A nanobody against a hemoglobin-like flavoprotein

The surface this nanobody covers is a mostly helical face of a hemoglobin-like flavoprotein from Chromatiaceae, where methionines and other nonpolar side chains lie among arginines. Every structure here is modelled, and every effect is a computed estimate of the interface rather than a measurement.

Target sequence: MTSDDIALVRTSWAQLQPQAEQVGAALYQRMFNDHPELRRLFKGEMDEQAHKLMRMVNRTVDTLDDLTSLNRVIIMMGARHSGYGVEDEDYPKMRNALVATLDTHLGSEFTPETRSAWISVYGELAELMMEGAAS

Starting binder: QVQLVESGGGLVQAGGSLRLSCAASGYISDDWAIGWYRQAPGKERELVAGIWLGDGVTYYADSVKGRFTISRDNAKNTVYLQMNSLKPEDTAVYYCAANDFDYTIRFYWGQGTQVTVSS

In silico complex, binder last:
């Protein structure tokens, strides 16, 4: 990922912060509509899970300027999520739901450049998640 | 504030064993992970093994898988690294680190303990 990618992700995410709970709910709804099998990975109350997910996304985006620390955490997170039953094929499903949800909520602010930045950042982090899961 | 103290390092012959301890003080919750990292001269600090405190999920680097075991003492705030079948390439300073993703991505590092494996 480039410094331009990081800036686009951080700027677009900052626009969504005031509605993070709504975005989280929309993300889960889209994931489960498009891929009902993903329900196996989520336990407990949906609004509580959406809140935790949005906090995780926020922390990840905030840490994009310290990739050494982020990479260490993401590898450990990958191991944990593999223990929950996340498989490598689930990451593209979740990526697609995330990107579609961002598109809906950002509208015209979700430019082709911003979309490409999110895909690039997500892709690199997903590779680290899968590295943690394989070990 | 979290503080970590490592112990158990030393000099050992190849094929030998050592047990490292990481004693944690301060607030630690189930959403925290504790990891063992090592740094050989001229190399970057690498994650060797880790454990999530809430669900006990572990991680092992390929280079140590099957030889090292990370565990936690239920009665103490202490995490252990049992290192078996040690090789000269395991020689490094071993650091314990704790992190909490939910609040900050901040690592609390111990002082390090030297492990030297002679051939």
């Amino acid at each position: 990922m480039t410094s331009d990618d990081i800036a686009l992700v951080r700027t677009s995410w900052a626009q969504l912060q005031p509605q993070a709970e709504q975005v989280g709910a929309a993300l889960y709804q889209r994931m489960f509509n498009d891929h009902p099998e993903l329900r196996r990975l989520f336990k407990g109350e949906m609004d509580e899970q959406a809140h935790k997910l949005m906090r995780m996304v926020n922390r990840t985006v905030d840490t994009l300027d310290d990739l050494t620390s982020l990479n260490r955490v993401i590898i450990m997170m990958g191991a944990r999520h593999s223990g929950y039953g996340v498989e490598d094929e689930d990451y593209p499903k979740m990526r697609n739901a995330l990107v579609a949800t961002l598109d809906t909520h950002l509208g015209s602010e979700f430019t082709p450049e911003t979309r490409s930045a999110w895909i690039s950042v997500y892709g690199e982090l997903a590779e680290l998640m899968m590295e943690g899961a394989a070990s | 504030q979290v503080q970590l103290v490592e112990s158990g390092g030393g000099l050992v012959q190849a094929g030998g064993s050592l047990r490292l301890s990481c004693a944690a003080s301060g607030y630690i919750s189930d959403d925290w992970a504790i990891g063992w990292y090592r740094q050989a001269p001229g190399k970057e600090r690498e994650l060797v093994a880790g454990i999530w405190l809430g669900d006990g999920v572990t991680y092992y680097a390929d280079s140590v898988k099957g030889r090292f075991t990370i565990s936690r003492d239920n009665a103490k705030n202490t995490v252990y690294l049992q290192m078996n079948s040690l090789k000269p390439e395991d020689t490094a300073v071993y650091y314990c680190a704790a992190n909490d993703f939910d609040y900050t991505i901040r690592f609390y590092w111990g002082q390090g303990t030297q492990v030297t494996v002679s051939s």

Residues are numbered sequentially along each chain, without an antibody numbering scheme. The binder's CDR2 loop lies over target residues I75 to Y84, its CDR3 loop reaches across R55 to V73, and framework residues meet target R72, M76 and S135. Each mutant is made from the current lead, initially the starting binder, and compared with it.

With Y103E in place in CDR3, predicted binding stays level. The tyrosine hydrogen-bonds to target R59 through its backbone, whereas the glutamate only grazes that arginine. An acid might seem a natural partner for it, but no salt bridge appears.

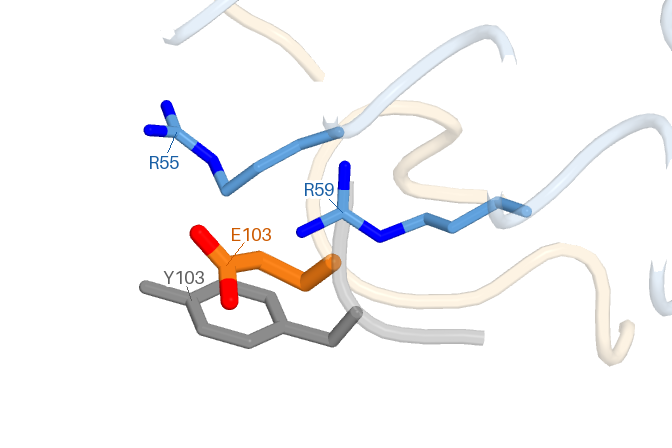
Y103E near target R55 and R59, with the old side chain in gray, the new one in orange and target residues in blue. Each close-up shows one of several predicted models, with close polar atoms joined by dashes; the text counts only contacts that most of the models share.

Y103F is expected to leave binding as is. Phenylalanine keeps the backbone hydrogen bond to target R59, so the tyrosine hydroxyl seems dispensable.

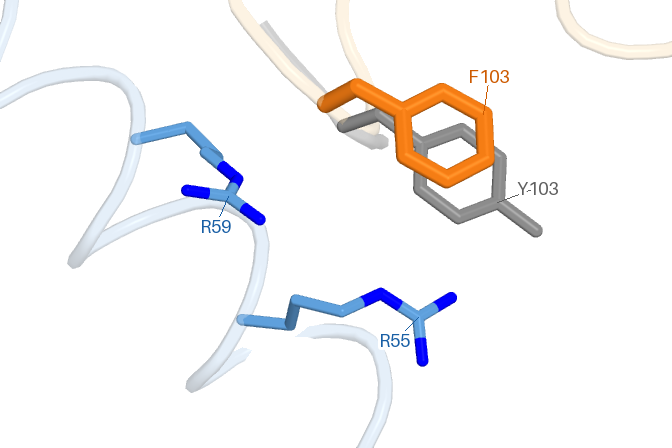
Y103F near target R55 and R59.

Swapped into the current lead, Y103S does not alter predicted binding. The backbone bond to target R59 survives without the ring, and binder D30 and Y60 gain backbone bonds to target R80 and S135. With aromatic, acidic and small side chains faring alike, this side chain probably contributes little. Y103 stays.

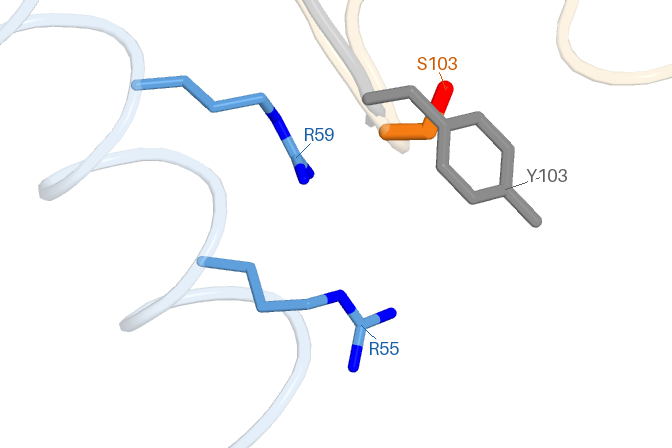
Y103S near target R55 and R59.

Adding I105Y to CDR3 should make binding tighter, according to the model. Isoleucine rests against target T63, S69 and V73. Tyrosine gives up S69 but keeps the other two, extends to R59, T60, L70 and M77, and hydrogen-bonds to T60. A broad ring with a polar tip plausibly suits this mixture of nonpolar and hydroxyl-bearing residues. Elsewhere, binder Y60 and F101 gain backbone bonds, while W52 loses touch with target M77. This mutant becomes the current lead.

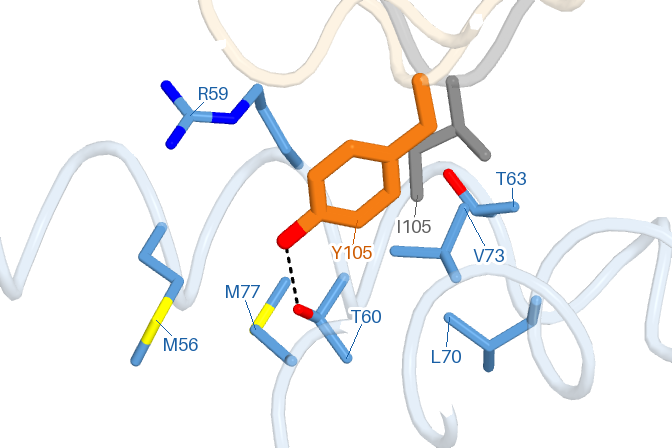
I105Y among target M56, R59, T60, T63, L70, V73 and M77.

Y59R, in CDR2, likely makes a far poorer binder than the current lead. The tyrosine lies against target I75, M76, G132 and S135. Arginine trades M76 for A79 and hydrogen-bonds to the backbone of target E131 and G132. Binder L47 also loses M76, and binder R45 ends up near the like charge of target R72. New salt bridges elsewhere do not rescue the mutant, which suggests that nonpolar cover over M76 is worth more than the added polar contacts.

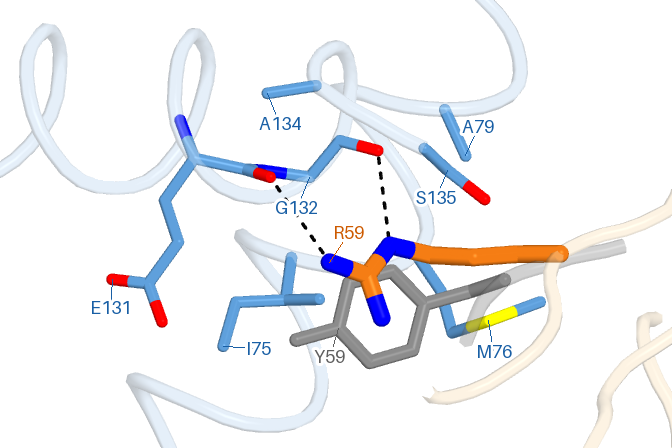
Y59R among target I75, M76, A79, E131, G132, A134 and S135.

With G50D in CDR2, predicted binding falls sharply. The glycine only brushes target M76, and the model cannot place the mutant on the target with confidence, so there are no new contacts to read. One possibility is that an aspartate crowds the site and buries a charge beside the methionine.

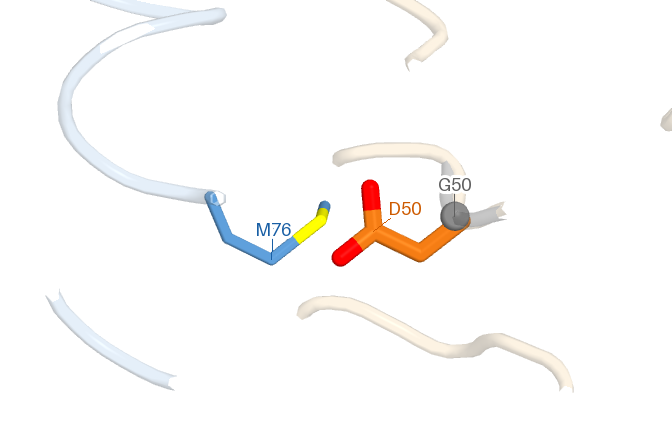
G50D near target M76, with the mutant laid onto the earlier design's pose.

Y105V, in CDR3, is expected to weaken binding. Valine reaches only target T63 and V73, giving up the hydrogen bond to T60 and the contacts with R59, L70 and M77. Binder W52 regains target M77, apparently too little to compensate. Like the original isoleucine, valine seems too short to span this patch.

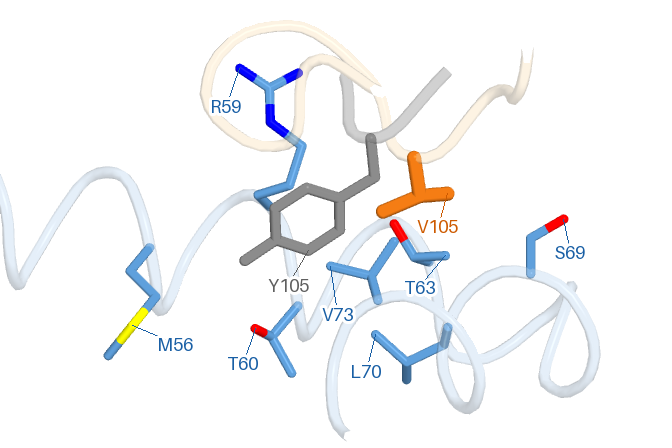
Y105V among target M56, R59, T60, T63, S69, L70 and V73.

Swapped into the current lead, Y105E impairs predicted binding. The tyrosine's broad contact gives way to just a backbone hydrogen bond with target R59, and binder F107 loses target S69. Glutamate can accept hydrogen bonds, but its charged end is probably a poor substitute for a ring against leucine, valine and methionine.

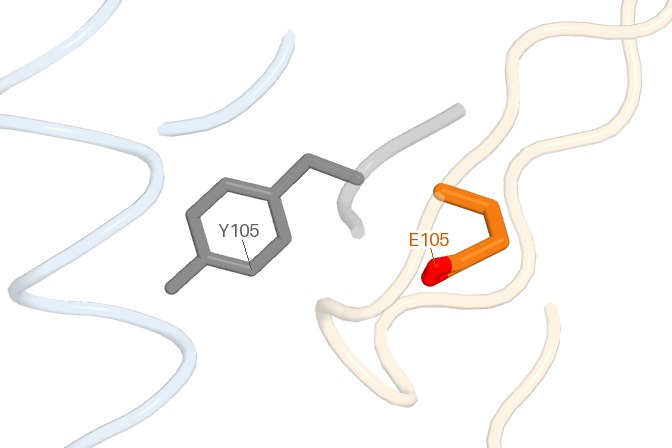
Y105E, with the old binder laid onto the new pose and no target residue close enough to draw.

Adding D102N to CDR3 should make no difference to modelled binding. In the current lead, the aspartate only skims target R59. Asparagine makes a backbone bond to it, while binder Y105 loses some contact with target T60. The negative charge appears unnecessary, but removing it brings no clear gain, so D102 stays.

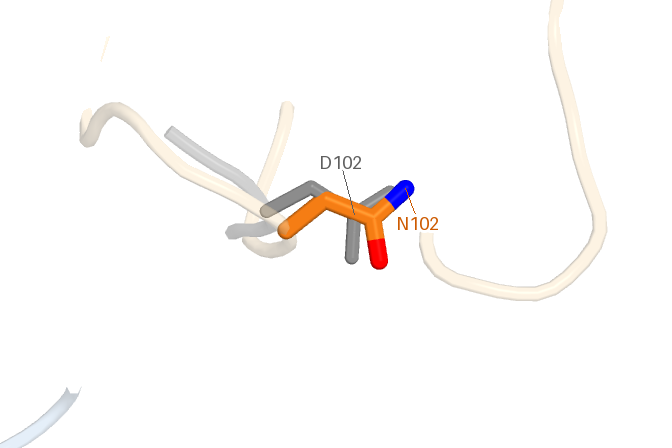
D102N, with no target residue close enough to draw.

T58V, in CDR2, is likely on par with the current lead. Threonine and valine are similar in shape, and both make only glancing contact with target A79 and S135. The hydroxyl seems to do little for the interface, and the mutation is not kept.

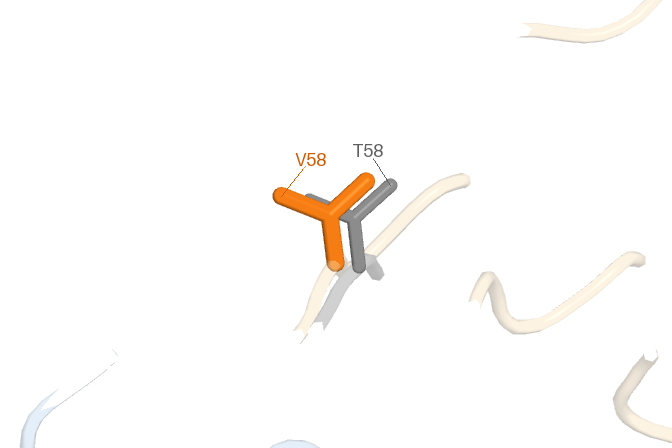
T58V, with no target residue close enough to draw.

With F101Y in CDR3, predicted binding rises. Both rings lie against target V73 and M77, and both residues bond to target R59 through their backbone. The added hydroxyl makes a hydrogen bond to the backbone of target V73. That is the likely source of the gain, since it adds a polar anchor while preserving the nonpolar fit. This mutant, carrying Y101 and Y105, becomes the current lead.

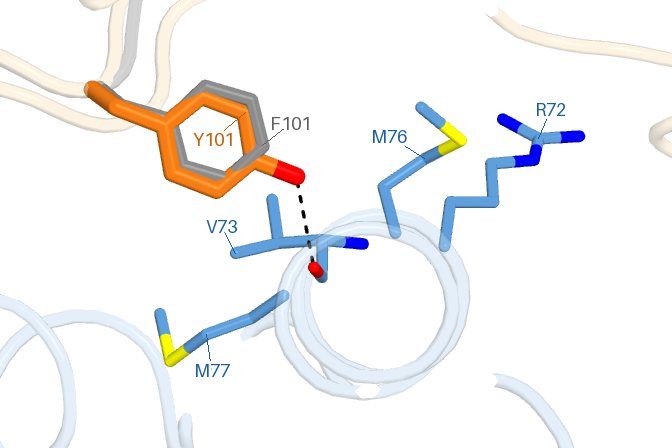
F101Y among target R72, V73, M76 and M77.

D55Y, in CDR2, is expected to weaken binding. The aspartate forms a salt bridge with target R80 and a hydrogen bond to target Y84, whereas tyrosine merely leans on Y84. Binder D30 and D31 also lose their bonds to R80, and Y101 loses its bond to target V73. Although binder D102 picks up a salt bridge with R80, a small acid at position 55 seems the better partner for this arginine.

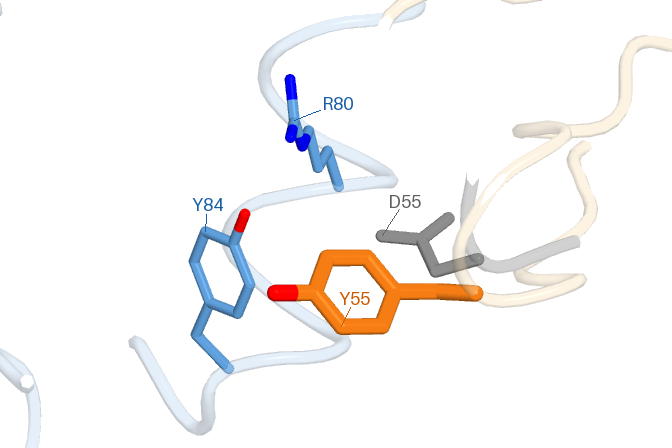
D55Y near target R80 and Y84.

Swapped into the current lead, the CDR3 mutation Y101W severely impairs predicted binding. Tryptophan still touches target V73 and M77, but the hydrogen bonds to V73 and R59 are gone. Binder Y105 also loses its hold on target T60, and binder R45 its backbone bond to target R72. Phenylalanine lacks the hydroxyl too, yet lets Y105 bond to T60, so the bulkier ring probably disturbs its neighbours.

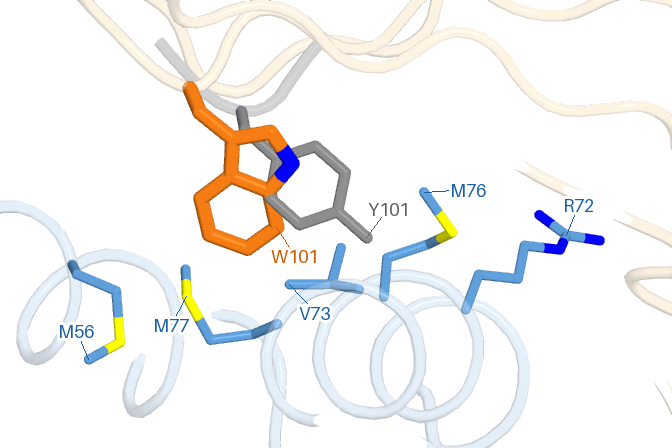
Y101W among target M56, R72, V73, M76 and M77.

Adding V57I to CDR2 should make modelled binding tighter. In the current lead, valine makes only slight contact with target A79 and R80. Isoleucine, one carbon larger, settles against target R80, G83 and Y84. It plausibly fills space that valine leaves open, beside a glycine that offers no side chain of its own. This mutant becomes the current lead, retaining both new tyrosines.

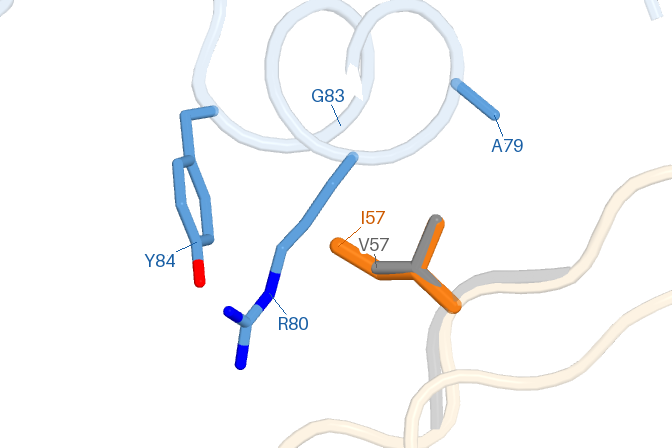
V57I among target A79, R80, G83 and Y84.

Y105N, in CDR3, likely makes a poorer binder than the current lead. Asparagine touches target R59 and V73 but loses T60, T63, L70 and M77, and it does not reproduce the hydrogen bond. Binder R45 and F107 lose contacts too. As with glutamate, a polar group without the ring's reach seems insufficient.

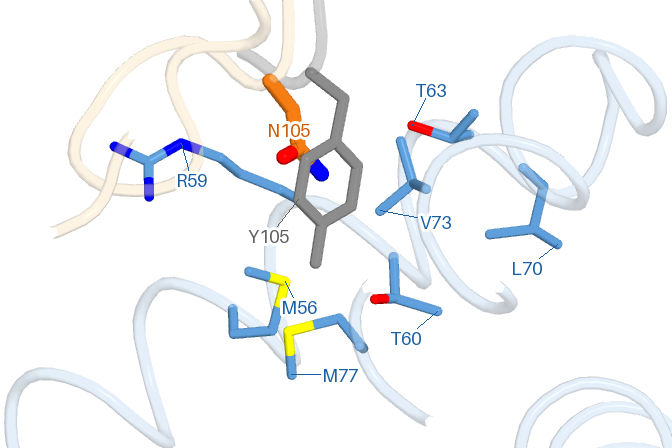
Y105N among target M56, R59, T60, T63, L70, V73 and M77.

With T58I in CDR2, predicted binding stays level. Isoleucine grazes target A79 and S135 just as threonine does. Extra nonpolar bulk presumably helps only where it meets the target, and T58 stays.

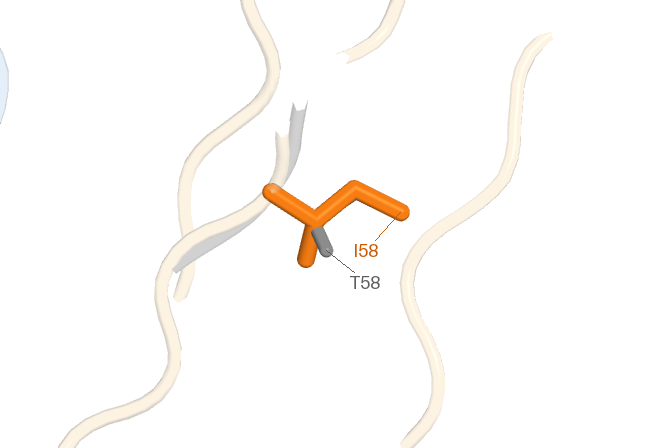
T58I, with no target residue close enough to draw.

The best design overall carries V57I, F101Y and I105Y. It is predicted to bind far better than the starting binder, with a confidently modelled interface.

Final binder: QVQLVESGGGLVQAGGSLRLSCAASGYISDDWAIGWYRQAPGKERELVAGIWLGDGITYYADSVKGRFTISRDNAKNTVYLQMNSLKPEDTAVYYCAANDYDYTYRFYWGQGTQVTVSS

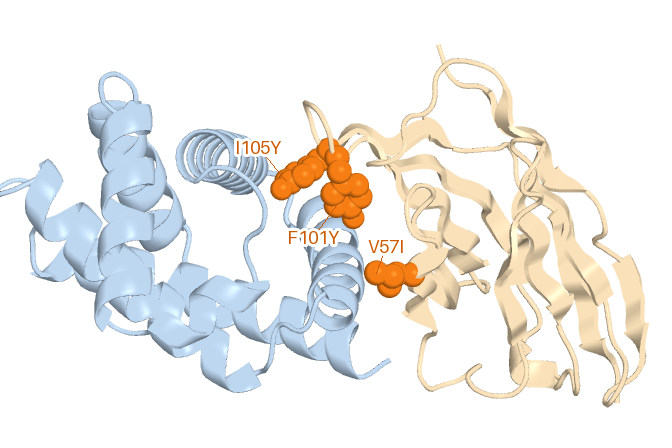
The whole final complex, with the target in pale blue, the binder in pale orange and the side chains that differ from the start as orange spheres.

On this target, the predictions favor tyrosines at binder positions 105 and 101. The first spans the patch from target R59 to M77 and bonds to T60, while the second covers V73 and M77 and bonds to the V73 backbone. Around target R80 and Y84, they favor an acid at binder position 55 and isoleucine at 57. Near target M76, they favor keeping tyrosine at binder position 59 and glycine at 50. Binder L47 and W52 also cover M76, and Y37, F107 and W109 lie against target R72, though none of these is tested by mutation.

The predictions argue against smaller or charged side chains at binder position 105, tryptophan at 101, tyrosine at 55, and new charges at 50 or 59. Positions 58, 102 and 103 tolerate the substitutions tried but gain nothing clear from them. What the predictions favor most is a side chain sized to reach the target's helices, with any polar group placed where a partner awaits it.